The starting design is a 72-residue minibinder modelled against the CNH domain of Rho1 guanine nucleotide exchange factor 1 from Schizosaccharomyces pombe. All structures and binding effects here are computed predictions, and none comes from experiment.

Target sequence: DNKVNAIGVYDSGRRLLYGTDTGVYVSLRKANSPLQFKPVRALNIPNISQLEVIEEYSLLLLLSDKVLYSYPLEMIDADTTQAPKKARKVSGHTTFFRVGICLGKVLVCAVKSSVLSATIKVFEPVTNYSKTRNMPSLKKFLTVNQDPLRIVKELYIPTESTSVHFLKNKLCVGCTRGFEVVSLDNLETQSLLDPADTSLEFVEKKENVKPIAIYRMNGGEFLLCYSQFAFYVNRDGWRSRPTWFVVWEGSPQNFALSYPYILAFEPTFIEIRHVETSELIHVISGRNIRLLADGRGKL

Starting binder: SLSFILEIQPEDGDPGSEDAAIVIDIEIESDSDDEEELIKKVRTPVKIFRDLGFRVLAVELDFGGRRRWLRV

A model of the two together, with the target as the first chain:
């Protein structure tokens, strides 16, 4: 059974890419074809765990067996004799990657994380094609030989790092110490939570508290989602909304925000809470529930 | 095993923003071949999300390697 582990959507929602155990598959969404359809394999790359489309740069990014690859998006539907058969290696030993916007630029963060430490390679896409003119053979040769992503910074975190988040002007890393904010200009780091706020000491004292998601809310507040609980802080890292506190019904592994709801995902249910009131709105039961895209995919 | 993939987004999202959908995969226990019973299991979460104001963009079923768009 070929398991789908990631989904990408592009071309204004008309095309779906499936990252699977056996490759990348493509289909049309809501085609005028029969009700049944069979996605077509475009790439034979095993064990894809993540897939991201960067449509502005015509890039497809794939994580397969801890290797981050890139592939030109325009070649997904091309004739197989002309399309590159292999994806280009971007980074090895990659535990996970994230794509987002920071400092007005598209960035790709490839994370190598262990229980001891993490290295985060920050890439930016390189513009490889000119749309003013297309010279077939020579331009194709030059484009194939260029790296589509260039490294901009490399960060070292002296703990295990489990998430990366893109703030307006800085990165935020979820690690054993909590959420750490990193300036890309000088690589200085600081805790998101201000240690002067003693009402937040419980966060560091609880065992198995894992920072998972952070959402910038109206008014400059952040909603911080941990494996055990969630709460708000202001832009200075002080607890805000002192009566807003959620203890999750389980131990969520992923989140998706769709205002006014926060969806907390674990294998057997989805917990839906209102981000303004903290009220439990609904619990949706299921089996082997997985979040394949968190709604932050448009870049 | 059988599963369905549910694509949702907020109803008042920007036009042309269907690329930013939340995509959820849920397994279905298959103890019969009754397609109508399987569809009922899919319709429950669909209704919940719609009642909360989400637009449901697509539902996909996987029947033994064949995928099918489900009209919901």
């Amino acid at each position: 059974d070929n398991k789908v582990n990631a989904i990408g959507v592009y071309d204004s929602g008309r095309r779906l890419l499936y990252g699977t155990d056996t490759g990348v598959y493509v289909s049309l969404r809501k085609a005028n074809s029969p009700l049944q359809f069979k996605p077509v394999r475009a790439l034979n790359i095993p064990n894809i765990s993540q897939l991201e489309v960067i449509e502005e740069y015509s890039l497809l990014l794939l994580l397969s067996d801890k290797v981050l690859y890139s592939y030109p998006l325009e070649m997904i539907d091309a004739d197989t004799t002309q399309a590159p058969k292999k994806a280009r290696k971007v980074s090895g030993h990659t535990t996970f990657f994230r794509v987002g916007i920071c400092l007005g630029k598209v960035l790709v963060c490839a994370v190598k994380s262990s229980v001891l430490s993490a290295t985060i390679k920050v890439f930016e896409p390189v513009t490889n094609y000119s749309k003013t003119r297309n010279m077939p053979s020579l331009k194709k040769f030059l484009t194939v030989n260029q790296d589509p992503l260039r490294i901009v910074k490399e960060l070292y975190i002296p703990t295990e790092s489990t998430s990366v988040h893109f703030l307006k002007n800085k990165l935020c890393v979820g690690c054993t110490r909590g959420f750490e904010v990193v300036s890309l200009d000088n690589l200085e780091t600081q805790s998101l939570l201000d240690p002067a706020d003693t009402s937040l000491e419980f966060v560091e004292k609880k065992e198995n508290v894992k920072p998972i998601a952070i959402y910038r809310m109206n008014g400059g507040e952040f909603l911080l989602c941990y494996s055990q609980f969630a709460f708000y802080v202001n832009r200075d890292g002080w607890r805000s909304r002192p009566t807003w506190f959620v203890v999750w019904e389980g131990s969520p592994q992923n989140f998706a925000l769709s205002y006014p709801y926060i969806l907390a995902f674990e294998p057997t249910f989805i917990e839906i809470r209102h981000v303004e009131t903290s009220e439990l709105i609904h619990v949706i039961s299921g089996r082997n529930i997985r979040l394949l895209a968190d709604g932050r995919g448009k870049l | 095993s059988l599963s369905f993939i549910l694509e949702i987004q907020p109803e008042d999202g920007d036009p042309g923003s269907e690329d930013a959908a939340i995509v959820i995969d849920i397994e279905i226990e298959s103890d019969s071949d009754d397609e109508e019973e399987l569809i009922k299991k899919v319709r429950t979460p669909v209704k919940i999300f719609r009642d909360l104001g989400f637009r449901v963009l697509a539902v996909e079923l996987d029947f033994g390697g064949r995928r099918r768009w489900l009209r919901v």

The binder's second strand pairs with the target backbone through V23, D25 and E27. Its helix lays I48, F49 and L52 against a largely hydrophobic patch including target Y261, I272 and I284, while its fourth strand runs beside target L35 and F37. Each mutant is built on, and compared with, the best design so far, called the incumbent. Residues belong to the binder unless marked as the target's.

What does F49M+L52F+L57F do to the starting design?

Prediction: It is expected to hurt badly. In the helix, M49 keeps target I272 and I284, but F52 trades target I272 for H282. F57, in the third strand, finds no lasting partner. The binder shifts and loses the backbone hydrogen bond from R67 to target F37, perhaps to accommodate the reshaped helix face.

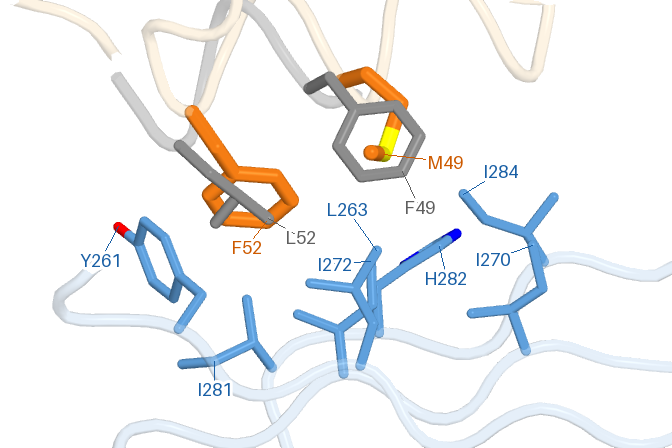
L52F and F49M near target Y261, I272 and I284, with old side chains gray, new ones orange and target residues blue. In every panel, a dashed line is a polar contact in that particular model; a bond that most other predictions lack is treated as absent in the text.

How does V23I+W69F compare?

Prediction: Little change is expected, and the incumbent stays. I23, still branched and hydrophobic, preserves the contacts with target I7, L292 and A293. F69 gives up tryptophan's contacts with target L16, R29, K30 and L35, though L61 and F63 newly reach target Y18, which may compensate.

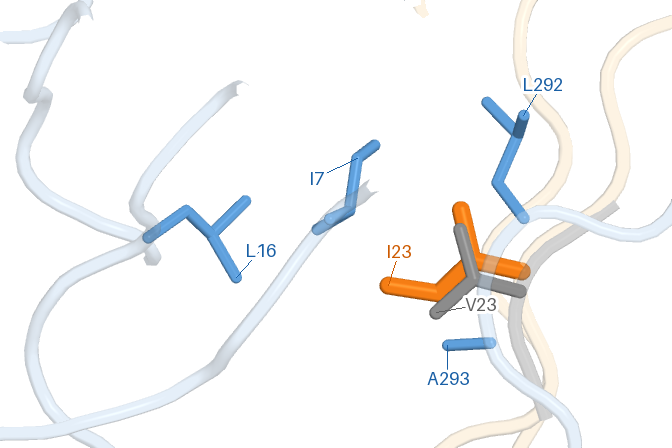
V23I beside target I7, L292 and A293.

What follows from I48V+F49A+L52M in the helix?

Prediction: This mutant is expected to hurt. V48 retains target H282 and I284, and M52 still reaches target I272 and I281. Alanine at 49, however, loses the ring's contacts with target I272 and I284, plausibly leaving that hydrophobic surface uncovered.

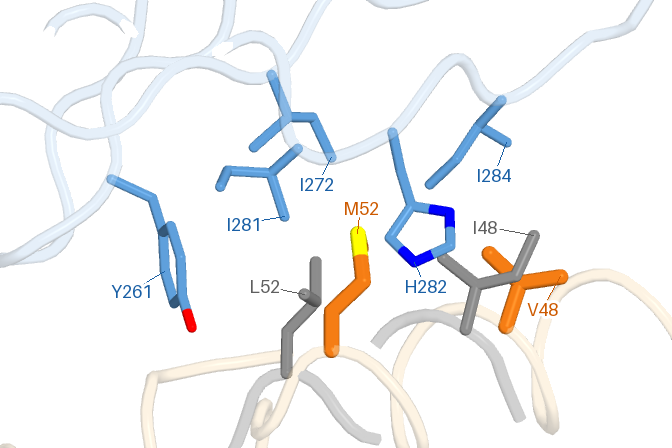
L52M and I48V among target Y261, I272, H282 and I284.

What is the effect of I22S+I48N?

Prediction: The pair is expected to hurt severely. S22 leaves target A256, and N48 abandons target H282 and I284 to hydrogen-bond with the backbone of target P34 in a different pose. Making two hydrophobic contacts polar probably removes support for the original placement.

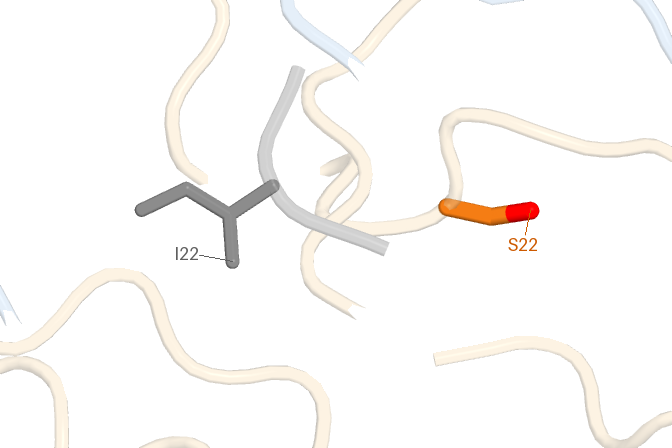
I22S, with the old binder overlaid on the new pose and no target residue near enough to draw.

How does D19Q+I22Q+E27Q fare?

Prediction: These substitutions are expected to hurt. Loop residue 19 stays marginal, Q22 loses target A256, and Q27 pairs with target R290 instead of R287. V23 moves from target L292 toward G295, suggesting that the strand has slipped out of its original register.

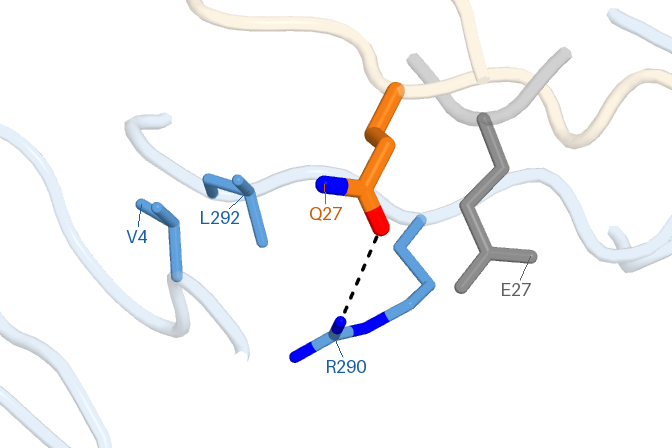
E27Q near target V4, R290 and L292, with the old binder overlaid on the new pose.

What comes of I5M+A21I+E60L?

Prediction: The combination is expected to help, and it becomes the incumbent. Where alanine only grazed the target, I21 rests against target V9 and makes a backbone hydrogen bond with target G295. M5, in the first strand, keeps target L292 and exchanges target I7 for Y18, while L60 drops glutamate's hydrogen bond to target Y18. Longer strand pairing is an appealing explanation, but no substitution is tested alone.

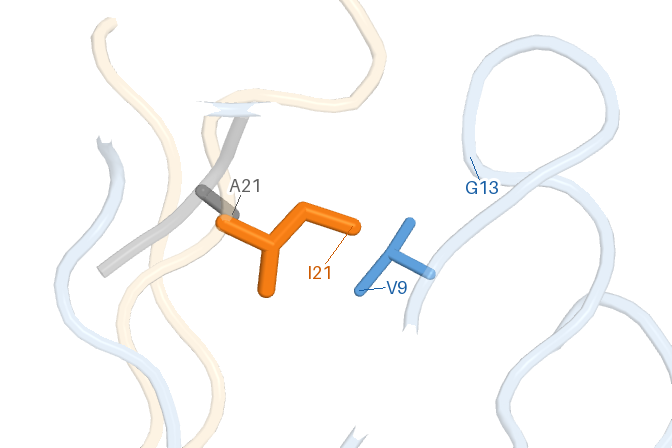
A21I beside target V9 and G13.

Where does I24L+E27N leave the second strand?

Prediction: The changes are expected to hurt. L24 holds target F265 but loses I270. The shorter, neutral N27 keeps its backbone bond to target R287, yet forfeits both the salt bridge to that arginine and the hydrogen bond to target N288. Either position could be responsible.

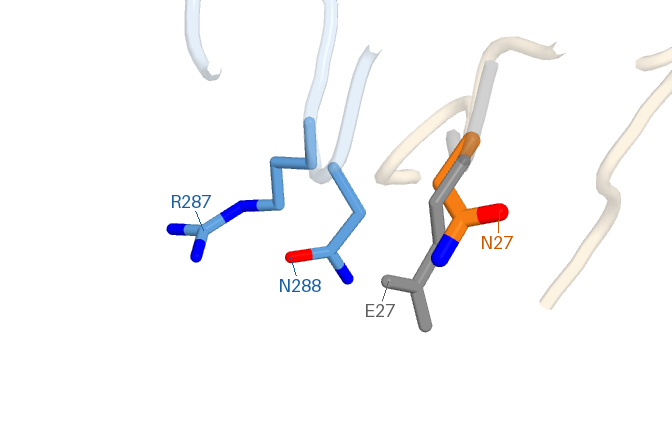
E27N next to target R287 and N288.

What happens with V23H+E27F+L57Q?

Prediction: Binding is expected to suffer. H23 and F27 both lose their backbone pairing, and the binder adopts another pose, with F27 against target I7 and L16 and Q57 bonded to the backbone of target R29. A polar ring at hydrophobic 23 and a nonpolar ring at polar 27 probably both suit the original site poorly.

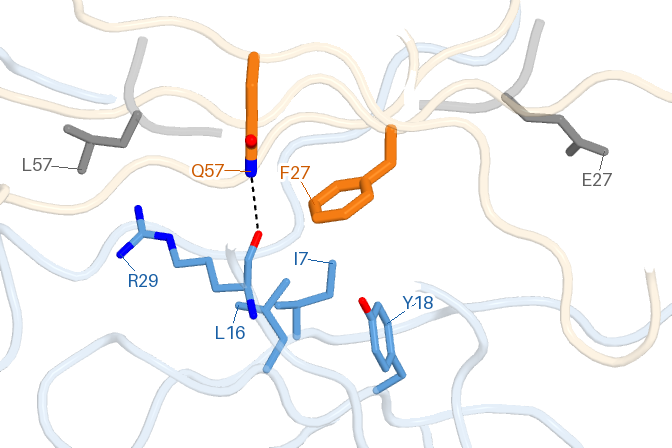
E27F and L57Q near target I7, L16 and R29, with the old binder overlaid on the new pose.

How does the interface respond to F49R+L57V?

Prediction: This is expected to hurt greatly. Position 57 lacks a regular partner before and after. R49 replaces the ring's contacts with target L263, I272 and I284 by a hydrogen bond to the backbone of target I281. The binder shifts and I48 and L52 lose contacts too, consistent with a charge fitting this greasy patch badly.

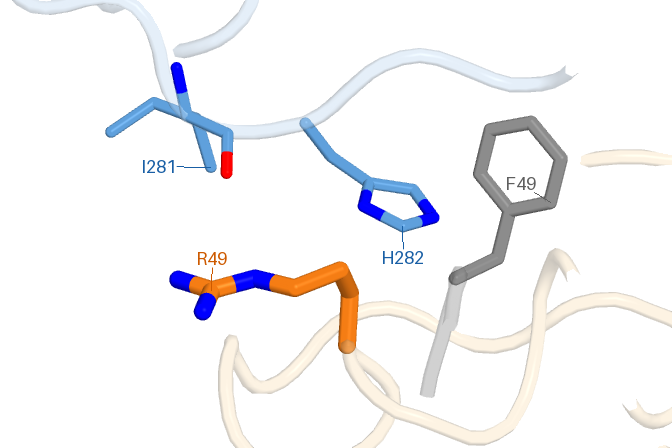
F49R near target I281 and H282, with the old binder overlaid on the new pose.

What about D19N+I24L+L52F?

Prediction: The mutant is expected to hurt sharply. It cannot be placed reliably, so its contacts offer no explanation. Previously D19 was peripheral, I24 met target F265 and I270, and L52 met target Y261, I272 and I281. I24L and L52F each appeared in an earlier setback, which casts suspicion on both.

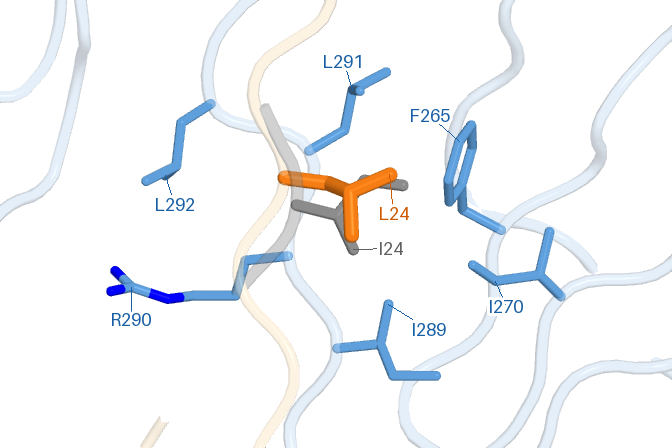
I24L with target F265, I270 and I289.

What does D19N+I22L+R67V bring?

Prediction: It is expected to hurt heavily. N19 remains peripheral, L22 adds target L291 and D294 to A256, and V67 swaps a bond to the backbone of target N2 for pairing with target F37. Meanwhile the binder shifts, separating F49 from target L263 and I272. The local gains may come at the helix's expense.

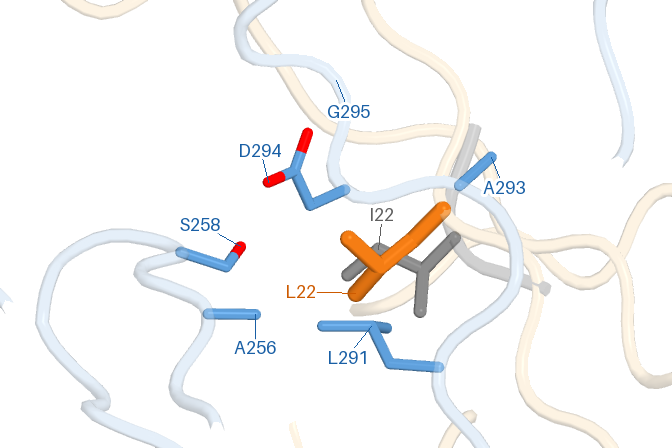
I22L near target A256, L291 and D294.

How does A20G+A58S turn out?

Prediction: The pair is expected to help and becomes the incumbent. Loop residue 20 still only brushes target G295 and G297, and third-strand residue 58 stays clear of the target, so direct contacts do not explain the gain. Elsewhere, E18 gains hydrogen bonds to the backbone of target D11 and S12, and W69 pairs with target L35. Glycine's flexibility may let the loop settle.

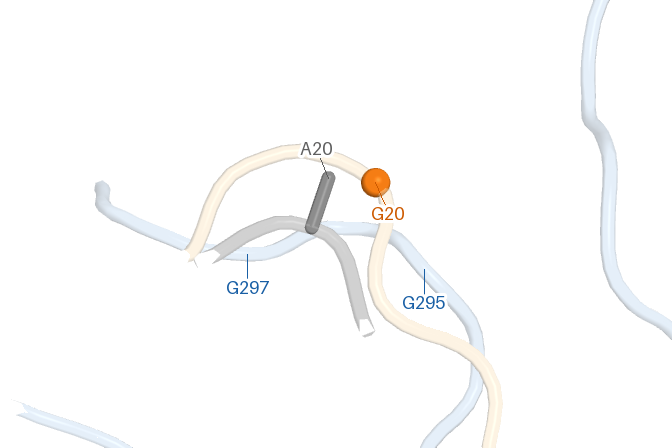
A20G beside target G295 and G297.

What results from V23L+G64E+L70F?

Prediction: These are expected to hurt a great deal. L23 keeps valine's partners, and loop residues E64 and F70 make no persistent target contact. Bonds from E18 to target D11 and from R67 to target N2 disappear, but the contacts leave the size of the loss unexplained.

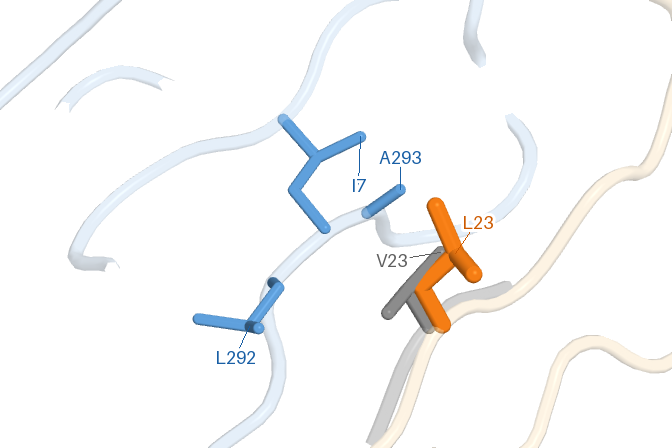
V23L against target I7, L292 and A293.

What is the outcome of G16R+I26A?

Prediction: No appreciable change is expected, so the incumbent stands. Loop residue R16 merely skims target S12 and G13. A26 still touches target I289, suggesting that this strand position can manage with less bulk, although F49 loses target I272.

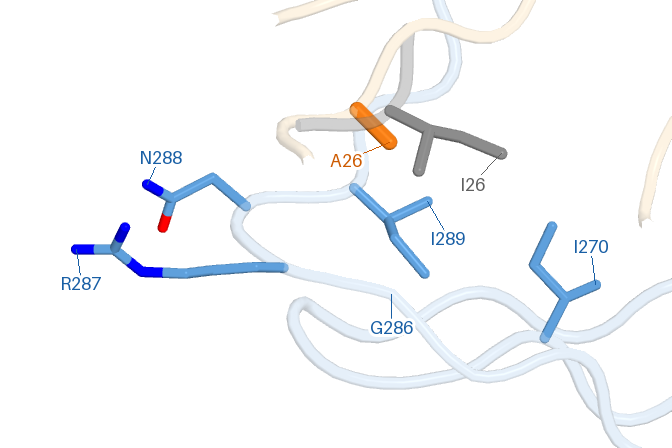
I26A near target I270 and I289.

How does S17D+G64E perform?

Prediction: It is expected to make little difference and is not kept. D17 gains a salt bridge to target K298, perhaps too exposed to solvent to matter much. E64 again has no partner, and its tolerance here points toward V23L or L70F in the earlier loss.

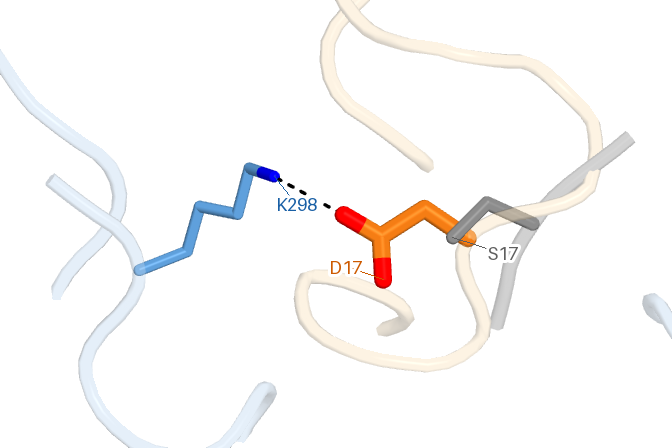
S17D beside target K298.

What does E27D+G64H change?

Prediction: The effect is expected to be neutral, leaving the incumbent in place. H64 stays off the target. D27 loses the salt bridge to target R287 but keeps the backbone pairing and, unlike asparagine, the hydrogen bond to target N288. That salt bridge therefore looks dispensable.

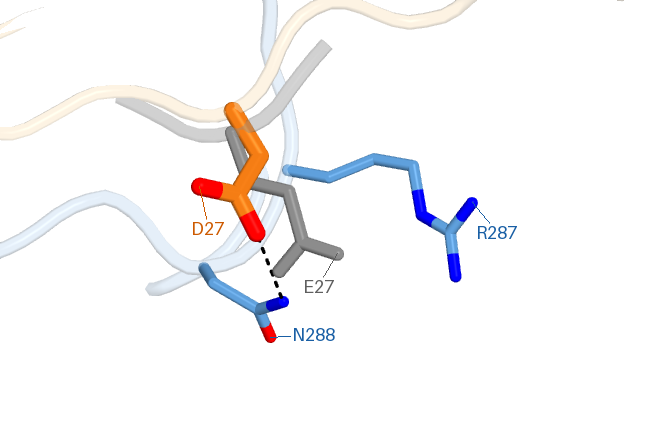
E27D next to target R287 and N288.

The best design carries I5M+A21I+E60L and A20G+A58S. It has a confidently modelled interface and is predicted to bind better than the start.

Final binder: SLSFMLEIQPEDGDPGSEDGIIVIDIEIESDSDDEEELIKKVRTPVKIFRDLGFRVLSVLLDFGGRRRWLRV

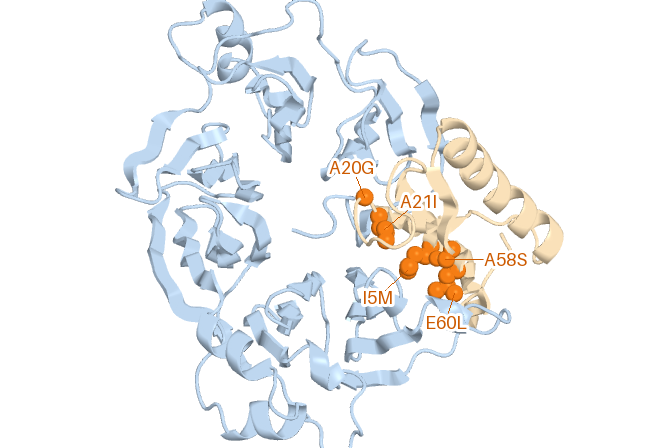
The final complex, with the target pale blue, the binder pale orange and side chains that differ from the start shown as orange spheres.

The predictions favor a second strand paired with the target from G295 to R287. It carries branched hydrophobic residues, isoleucine at 21, 22 and 24 and valine or isoleucine at 23, followed by acidic D25 facing target R290 and glutamate or aspartate at 27 beside target N288. They also favor I48, F49 and L52 covering the patch around target Y261, L263, I272 and I284. The best design has glycine in the preceding loop at 20, while positions 16, 17, 26, 64 and 69 appear more forgiving.

Mutants fare worse with polar residues at 22, 23 or 48, alanine or arginine at 49, phenylalanine at 52, uncharged residues at 27, or leucine at 22, 23 or 24. Since substitutions always come in groups, these are patterns rather than isolated effects. Above all, the predictions favor preserving the strand register and helix packing over gaining contacts that displace them.